Biochemist: A phenylalanine sits on a loop of our target, a MoaD/ThiS family protein from a Thorarchaeota archaeon. Here is the target sequence: MTRRGVQLRIRLKTFGTVRRAIGEPMVSFDVDSTATVRDVIGTAIERYGSDLEDILLNKDGSISGNLIVMLNGHDTDLLRGLDTPVQRNDEIAVLPHVQGGGR

And here is the starting binder, an 80-residue helical miniprotein: PEATRKFEEELEELLRELRRRLPNSPKLRKMFGEFAKYTTGEFMKEVKESDDPEEREKVRELDIDMLRYYMQYLLNQLLQ

Co-folded model of the target and the binder:
Amino acid sequence: MTRRGVQLRIRLKTFGTVRRAIGEPMVSFDVDSTATVRDVIGTAIERYGSDLEDILLNKDGSISGNLIVMLNGHDTDLLRGLDTPVQRNDEIAVLPHVQGGGR
Amino acid sequence: PEATRKFEEELEELLRELRRRLPNSPKLRKMFGEFAKYTTGEFMKEVKESDDPEEREKVRELDIDMLRYYMQYLLNQLLQ
Repeated sequence: MTRRGVQLRIRLKTFGTVRRAIGEPMVSFDVDSTATVRDVIGTAIERYGSDLEDILLNKDGSISGNLIVMLNGHDTDLLRGLDTPVQRNDEIAVLPHVQGGGR
Repeated sequence: PEATRKFEEELEELLRELRRRLPNSPKLRKMFGEFAKYTTGEFMKEVKESDDPEEREKVRELDIDMLRYYMQYLLNQLLQ
């Protein structure tokens, strides 16, 4: 019924270009108790603006193919993707794929 | 220099763990090596930019966490 008054604290650990766009190695967000990873990413984009959005998302709103989104150390692609629900004190990390001199 | 030395020690421990857990997966071990090379470069830039030992330790912990997360990502590739 009501969606007010219940919020979850979620931590986002940053690295590389994401860390540079946010300016901090770790940040926290309060999100609704029904939130998903997508909702946390959206909240982060609202806070930090289009520079972060351009790093995280393709034009169609999907996650960039150059990124790996982890929830509590687990690849979200092996869960429900960005629709994976978050819980209190969950940690999200966004890791870049690296190209160590290959094509 | 203390954060740098500890980072290198923790990375070596992760490399040993990788070899134990992925003995027959040289491609995955190479992928970890490339990610570790990149992460080490980023860590060295961050340590160079900070004079505060506490900030250096925090960056070390978080960059090592990224290496651990990447190892888990690679291990999960073996599930399917």

How do they meet?

Structural biologist: The binder's second and third helices cover that phenylalanine, Phe15, and nearby strands bearing the target's Ile68, Met70 and Leu95. The target's Lys13, Arg19 and Arg20 add positive charge. All the structures are models, and every verdict on binding is predicted from them rather than measured.

Biochemist: What happens when the binder takes Glu46Lys and Asn76His?

Structural biologist: A large predicted loss, with no reliable placement on the target. Glu46, on the second helix, formed a salt bridge with the target's Arg19, while Asn76, on the third, touched its Leu78. Lysine might repel the arginine, but the two mutations can't be judged separately.

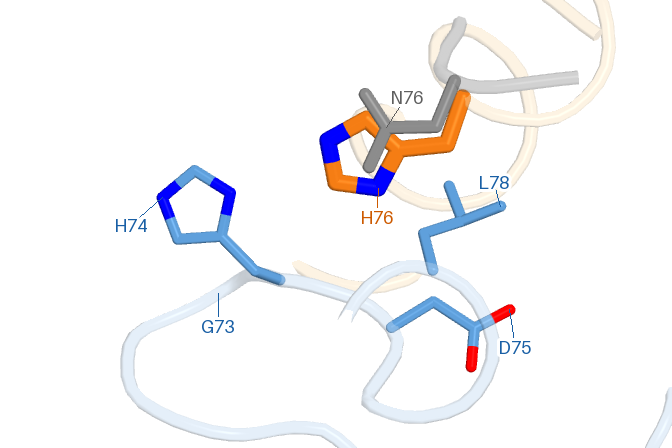
Asn76His near the target's Asp75 and Leu78, with the old side chain gray, the new one orange and target residues blue. Here and below, any dashes link polar atoms that lie close in one sampled model; the discussion ignores those that don't recur across predictions.

Biochemist: What about Tyr69Phe with Tyr73Ala, on the third helix?

Structural biologist: That mutant is a far poorer predicted binder, and its position is uncertain. Tyr69 hydrogen-bonded to the target's Lys13 and Glu91, and Tyr73 covered its Ile68, Met70 and Asp75. One site loses a hydroxyl and the other a whole ring; either could matter.

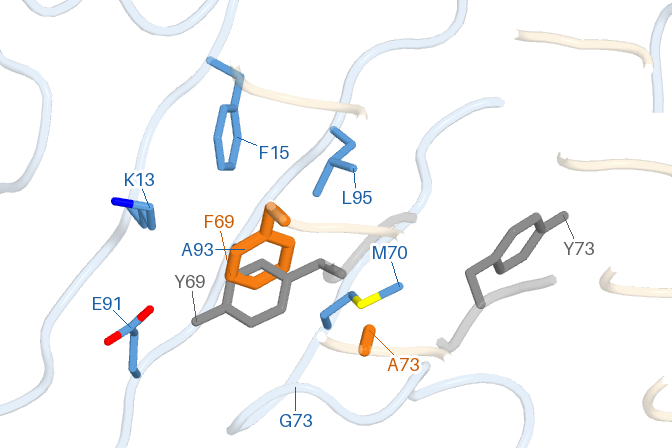
Tyr69Phe and Tyr73Ala with the target's Lys13, Met70 and Glu91.

Biochemist: And Tyr38Phe with Glu42Lys, on the second helix?

Structural biologist: They are expected to hurt badly. The ring at 38 moves from the target's Phe15 and Val98 to its Pro96 and Gly100. Glu42 touched the target's Phe15 and paired with its Arg20, whereas lysine finds no lasting partner. Charge reversal is a plausible cause, though untested alone.

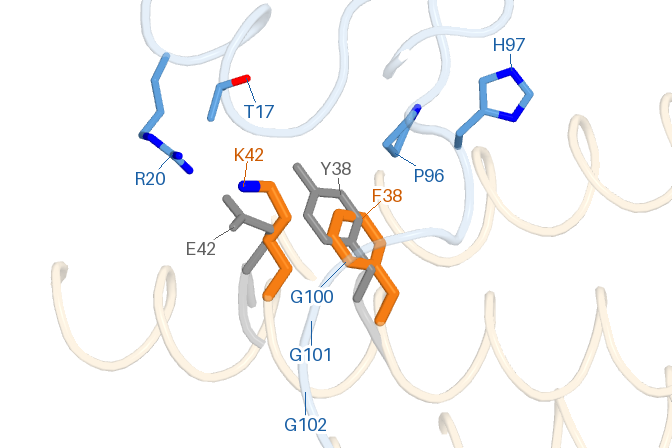
Tyr38Phe and Glu42Lys near the target's Arg20, Pro96 and Gly100, with the old binder overlaid on the new pose.

Biochemist: How does Glu46Phe with Tyr73Ile fare?

Structural biologist: The predicted loss is large, and the model can't settle on an arrangement. Phenylalanine cannot form a salt bridge with the target's Arg19, and isoleucine offers less surface than tyrosine to its Ile68 and Met70. Both may contribute.

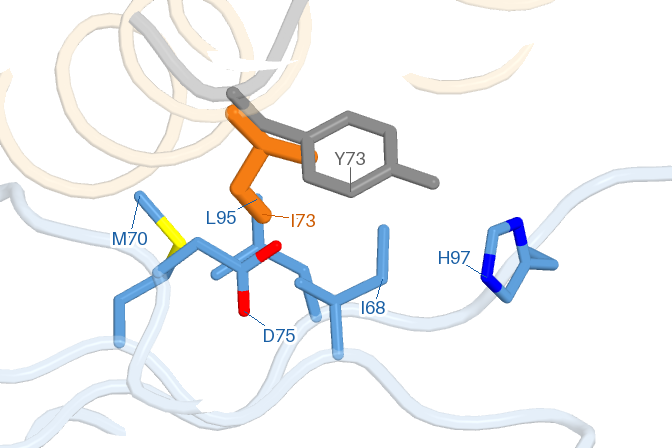
Tyr73Ile overlaid on the earlier pose, beside the target's Ile68, Met70 and Asp75.

Biochemist: What does Thr4Ile do, on the first helix?

Structural biologist: It makes a much poorer predicted binder, with no trustworthy docking. Thr4 had no consistent contact with the target, so the interface doesn't explain this.

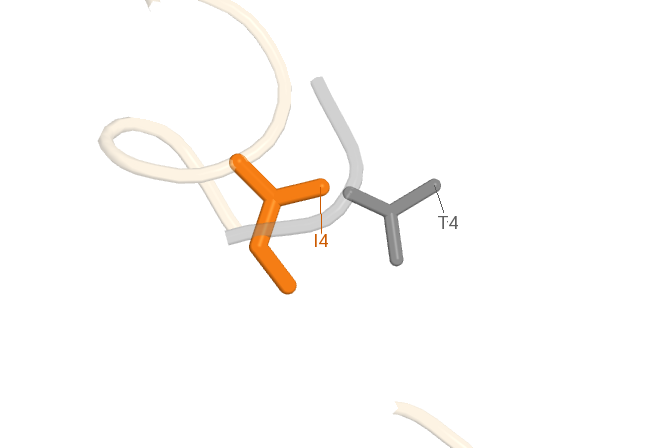
Thr4Ile overlaid on the earlier pose, with no target residue near enough to draw.

Biochemist: And Met66Phe, on the third helix?

Structural biologist: Expect it to hurt greatly. Met66 nestled among the target's Lys13, Phe15, Ala93 and Leu95, and the mutant has no dependable pose. I infer that flexible methionine fits a space that a rigid ring cannot.

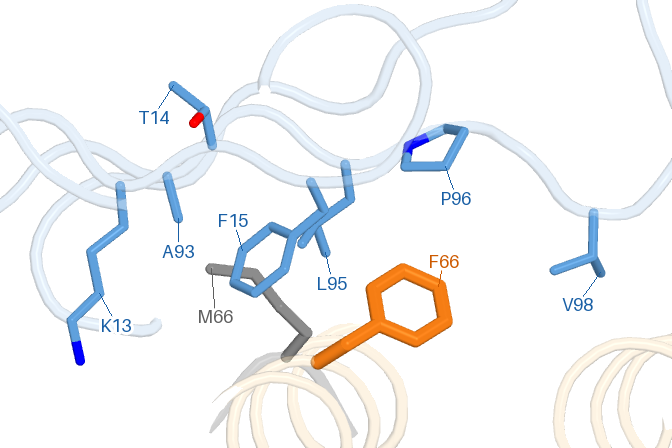
Met66Phe among the target's Lys13, Phe15, Ala93 and Leu95.

Biochemist: What about Phe35Tyr with Val59Leu?

Structural biologist: A large predicted gain, making this the best design so far. On the second helix, Phe35 lay against the target's Leu95, Pro96 and Val98. Tyrosine keeps Pro96 and Val98 and adds a hydrogen bond to the Pro96 backbone. Position 59 only grazes the target's Arg19 either way. Elsewhere, the binder's Tyr73 and Gln77 gain hydrogen bonds to the target's His97 and Asp75, while its Glu42 leaves Arg20 and its Tyr70 leaves Leu95. The new hydroxyl is a likely contributor, but Leu59 may share the credit. Both carry forward.

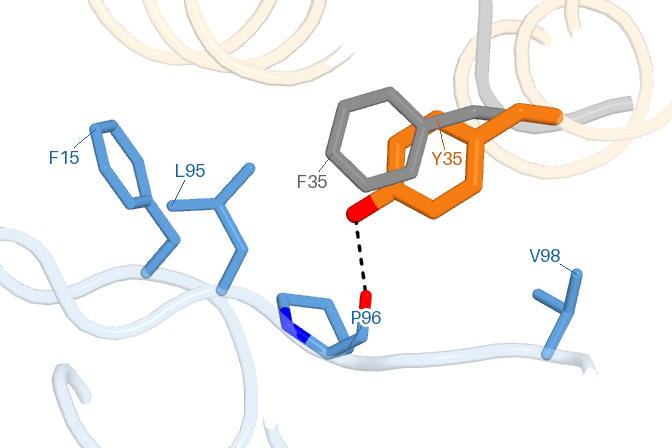
Phe35Tyr beside the target's Leu95, Pro96 and Val98.

Biochemist: On that background, what do Asp65His and Asn76Arg do?

Structural biologist: They give a far poorer predicted binder that can't be placed with confidence. Asp65, on the third helix, formed a salt bridge with the target's Lys13, and Asn76 hydrogen-bonded to the backbone of its Gly73. Losing the acid or accommodating a long arginine could be responsible.

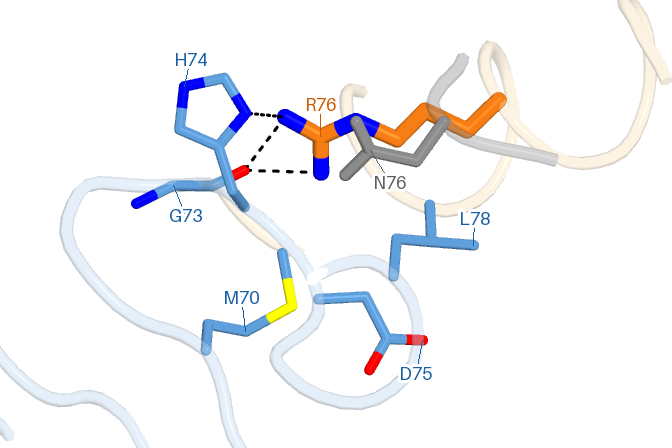
Asn76Arg near the target's Gly73, Asp75 and Leu78.

Biochemist: And Tyr35His alone?

Structural biologist: That is expected to hurt severely, and it leaves the pose unresolved. Histidine is aromatic and can hydrogen-bond, but it is shorter and more polar. It probably can't both reach the backbone of the target's Pro96 and cover Val98 as tyrosine does.

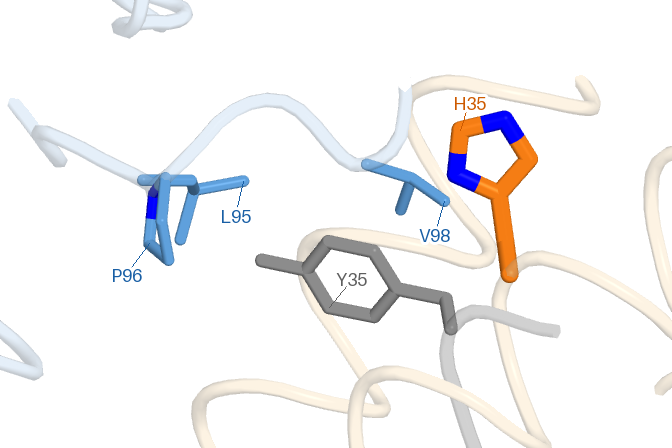
Tyr35His beside the target's Pro96 and Val98.

Biochemist: How about Asn76Gln?

Structural biologist: Predicted binding is essentially unchanged. Glutamine keeps the hydrogen bond to the target's Gly73 backbone, adds another to its Asp75 backbone, and rests against His74 instead of Leu78. The binder's Glu42 also regains the target's Arg20. Those extra bonds bring no net benefit, and Asn76 stays.

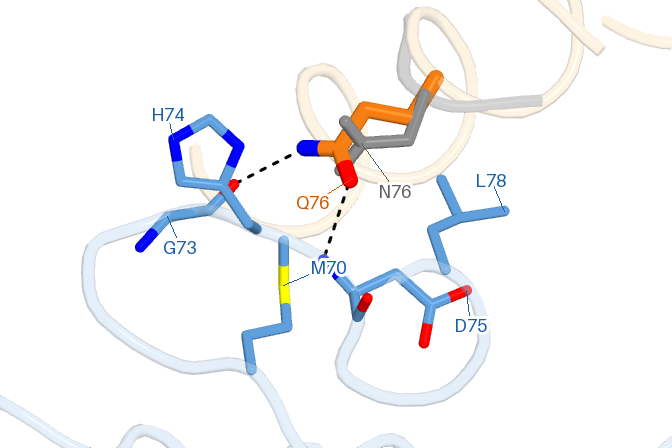
Asn76Gln with the target's Gly73, His74 and Asp75.

Biochemist: What does Gln72Ala do?

Structural biologist: The prediction is about the same. Gln72, on the third helix, leaned on the target's Met70 and Gly73, which alanine only brushes, and the binder's Leu62 now meets the target's Arg19. The glutamine seems to contribute little, though the best design so far keeps it.

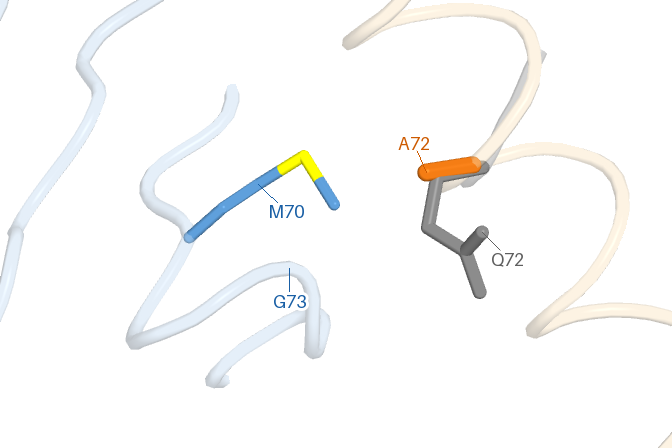
Gln72Ala beside the target's Met70 and Gly73.

Biochemist: And Tyr70Trp with Tyr73Val?

Structural biologist: Together they bring a large predicted loss, without a credible pose. Both binder tyrosines touched the target's Ile68, and Tyr73 also hydrogen-bonded to its His97. Tryptophan may crowd this surface, or valine may leave it uncovered.

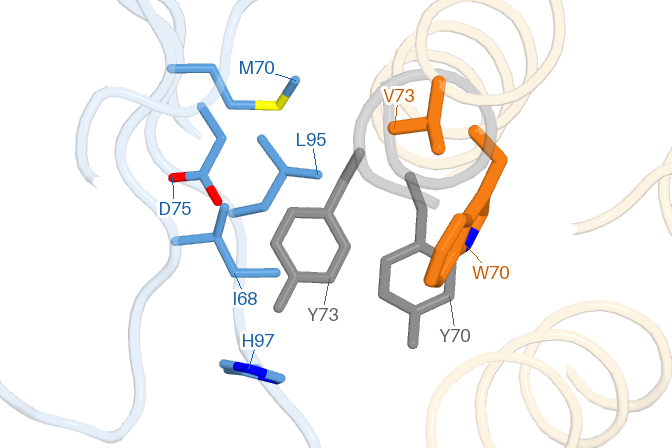
Tyr70Trp and Tyr73Val overlaid on the earlier pose, near the target's Ile68, Met70 and His97.

Biochemist: What about Tyr35Asn with Met66Ile?

Structural biologist: This is a much poorer predicted binder, with no reliable docking. Both original residues contacted the target's Pro96, and Met66 also met its Phe15. Asparagine lacks tyrosine's reach and branched isoleucine lacks methionine's flexibility. That fits the earlier single mutations at these sites, without telling us which matters here.

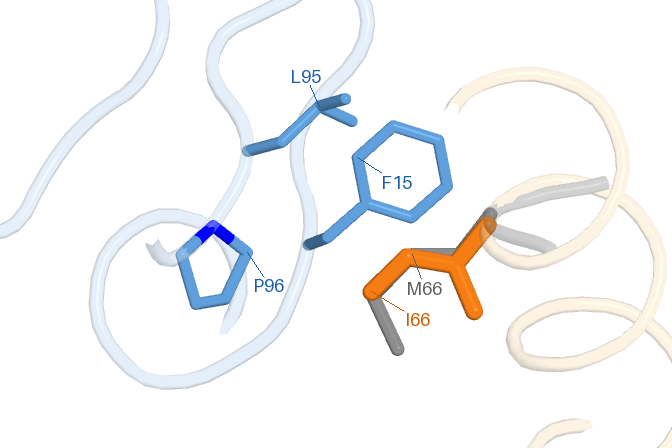
Met66Ile near the target's Phe15, Leu95 and Pro96.

Biochemist: And Leu62Asn, on the third helix?

Structural biologist: It is expected to help, and it joins the best design so far. Leucine rested against the target's Pro25. Asparagine instead hydrogen-bonds to the target's Thr14 backbone and to Arg19, while touching Phe15. A small amide apparently suits the polar groups around this loop. The binder's Tyr70 also regains the target's Leu95, though Gln77 loses its bond to Asp75.

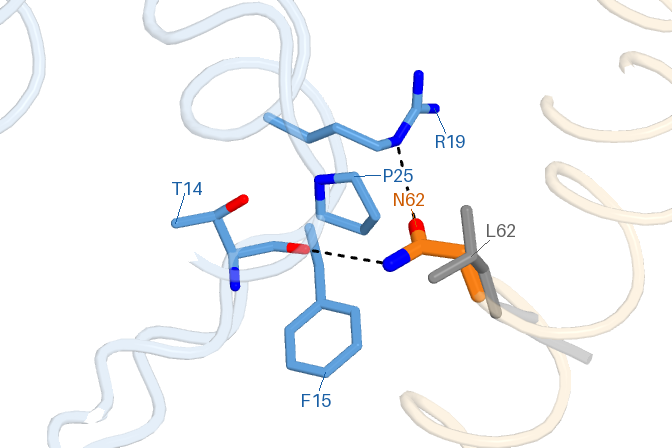
Leu62Asn among the target's Thr14, Phe15, Arg19 and Pro25.

Biochemist: Building on that, what do Lys30Leu and Gln77Lys do?

Structural biologist: They make no real predicted difference and aren't kept. Position 30, on the second helix, has no persistent target contact with either side chain. Gln77, on the third, only skimmed the target's Asp75, and lysine doesn't engage it despite the opposite charge.

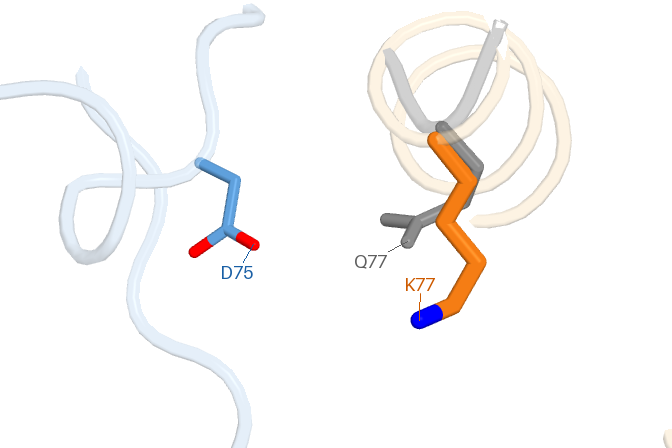
Gln77Lys near the target's Asp75.

Biochemist: How about Gln72Ile with Leu75Val?

Structural biologist: That pair is a predicted loss. Isoleucine keeps the target's Gly73 but loses its Met70, as does the binder's Tyr69, although Gln77 recovers its bond to the target's Asp75. Binder position 75 makes no regular contact before or after. Since alanine was tolerated at 72, I suspect the two beta-branched residues suit the helix poorly.

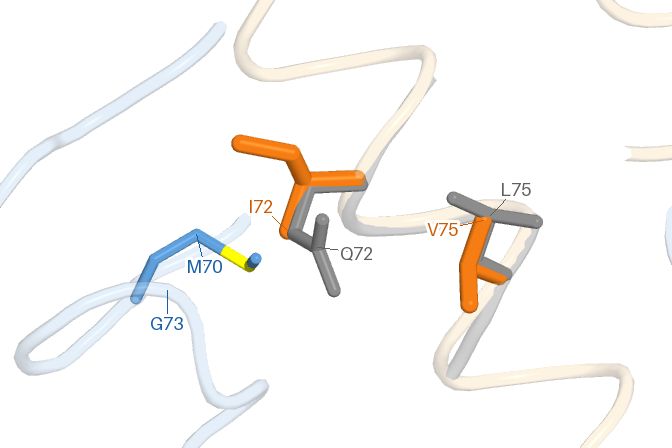
Gln72Ile and Leu75Val with the target's Met70 and Gly73.

Biochemist: And Asp65Leu with Tyr73Ile?

Structural biologist: They are expected to hurt a great deal. Leucine still touches the target's Phe15 but forfeits the Lys13 salt bridge. Isoleucine keeps the target's Ile68 and Met70 but loses Asp75. The binder's Tyr35 also lets go of the target's Pro96, whose backbone now bonds to the binder's Tyr70. The damage seems to spread across the interface, and neither mutation can be singled out.

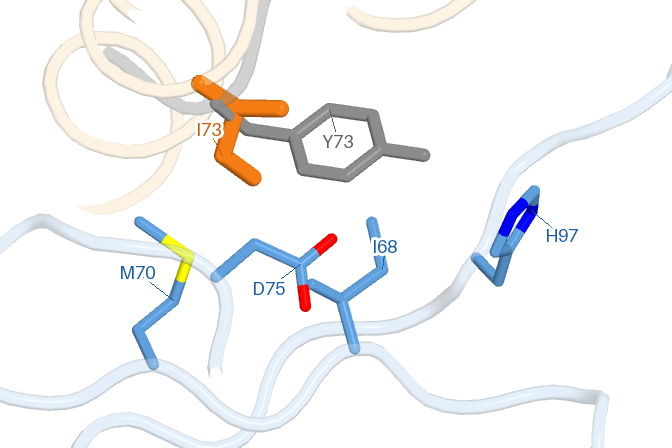
Tyr73Ile beside the target's Ile68, Met70 and Asp75.

Biochemist: What happens with Tyr69Leu and Tyr70Phe?

Structural biologist: Predicted binding holds about level, and the tyrosines stay. Leu69 retains the target's Phe15 and Leu95 while giving up Met70, Ala93 and the hydrogen bond to Glu91. Phe70 keeps the target's Ile68 but not Leu95. Hydrophobic contact appears sufficient at both positions. With hindsight, that points to Tyr73Ala in the earlier pairing with Tyr69Phe, though the background differs.

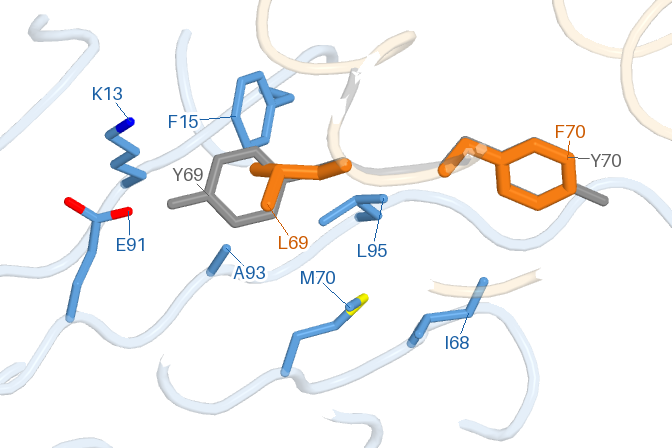
Tyr69Leu and Tyr70Phe with the target's Phe15, Ile68, Glu91 and Leu95.

Biochemist: And Thr4Ile with Glu46Asp?

Structural biologist: The predicted loss is large. Glu46 bridged the target's Arg19 and Arg20, while the shorter aspartate reaches only Arg19. The binder's Asn62 loses its bond to Arg19, although its Glu42 and Asp63 pick up salt bridges to the arginines. Ile4 stays clear of the target, yet that mutation was very costly alone, so we can't simply blame aspartate.

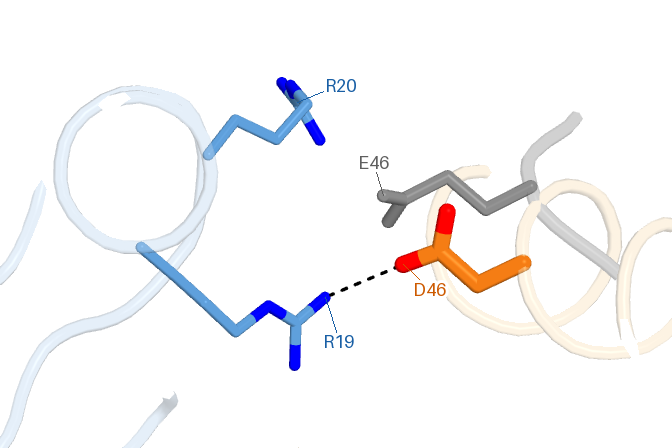
Glu46Asp beside the target's Arg19 and Arg20.

Biochemist: Which design comes out best overall?

Structural biologist: The one carrying Phe35Tyr, Val59Leu and Leu62Asn. It is a far better predicted binder than the start, with a confidently modelled interface. Its sequence is: PEATRKFEEELEELLRELRRRLPNSPKLRKMFGEYAKYTTGEFMKEVKESDDPEEREKLRENDIDMLRYYMQYLLNQLLQ

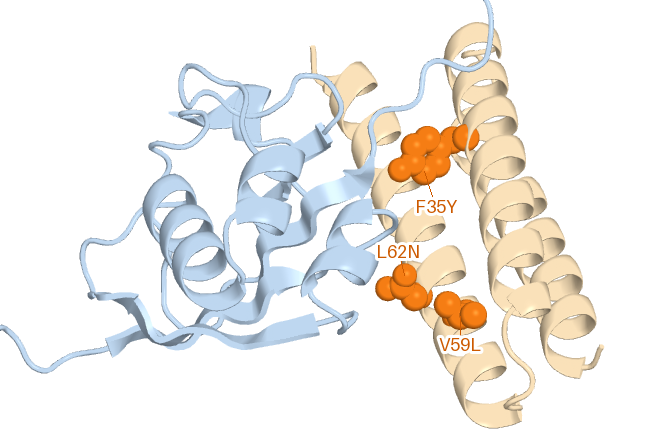
The final complex, with the target pale blue, the binder pale orange and side chains that differ from the start as orange spheres.

Biochemist: So what does this target want from a binder?

Structural biologist: The predictions favor hydrophobic cover over the target's Phe15, Ile68, Met70 and Leu95, bordered by well-placed polar groups. They favor tyrosine at binder position 35, reaching the target's Pro96 backbone; flexible methionine at 66, against its Phe15; and asparagine at 62, bonding to its Thr14 backbone and Arg19.

They also favor keeping the binder's Glu46 and Asp65 opposite the target's arginines and Lys13, and its Tyr73 over the target's Ile68 and Met70, though those three were only changed in pairs. Binder positions 69 and 70 accept other hydrophobic residues, 72 tolerates alanine, and 76 takes either amide.

They argue against shorter polar residues at 35, a rigid ring at 66 and, for reasons the contacts don't reveal, isoleucine at 4. More tentatively, avoid lysines facing the target's arginines, small side chains at 73 and added beta-branching at 72 and 75.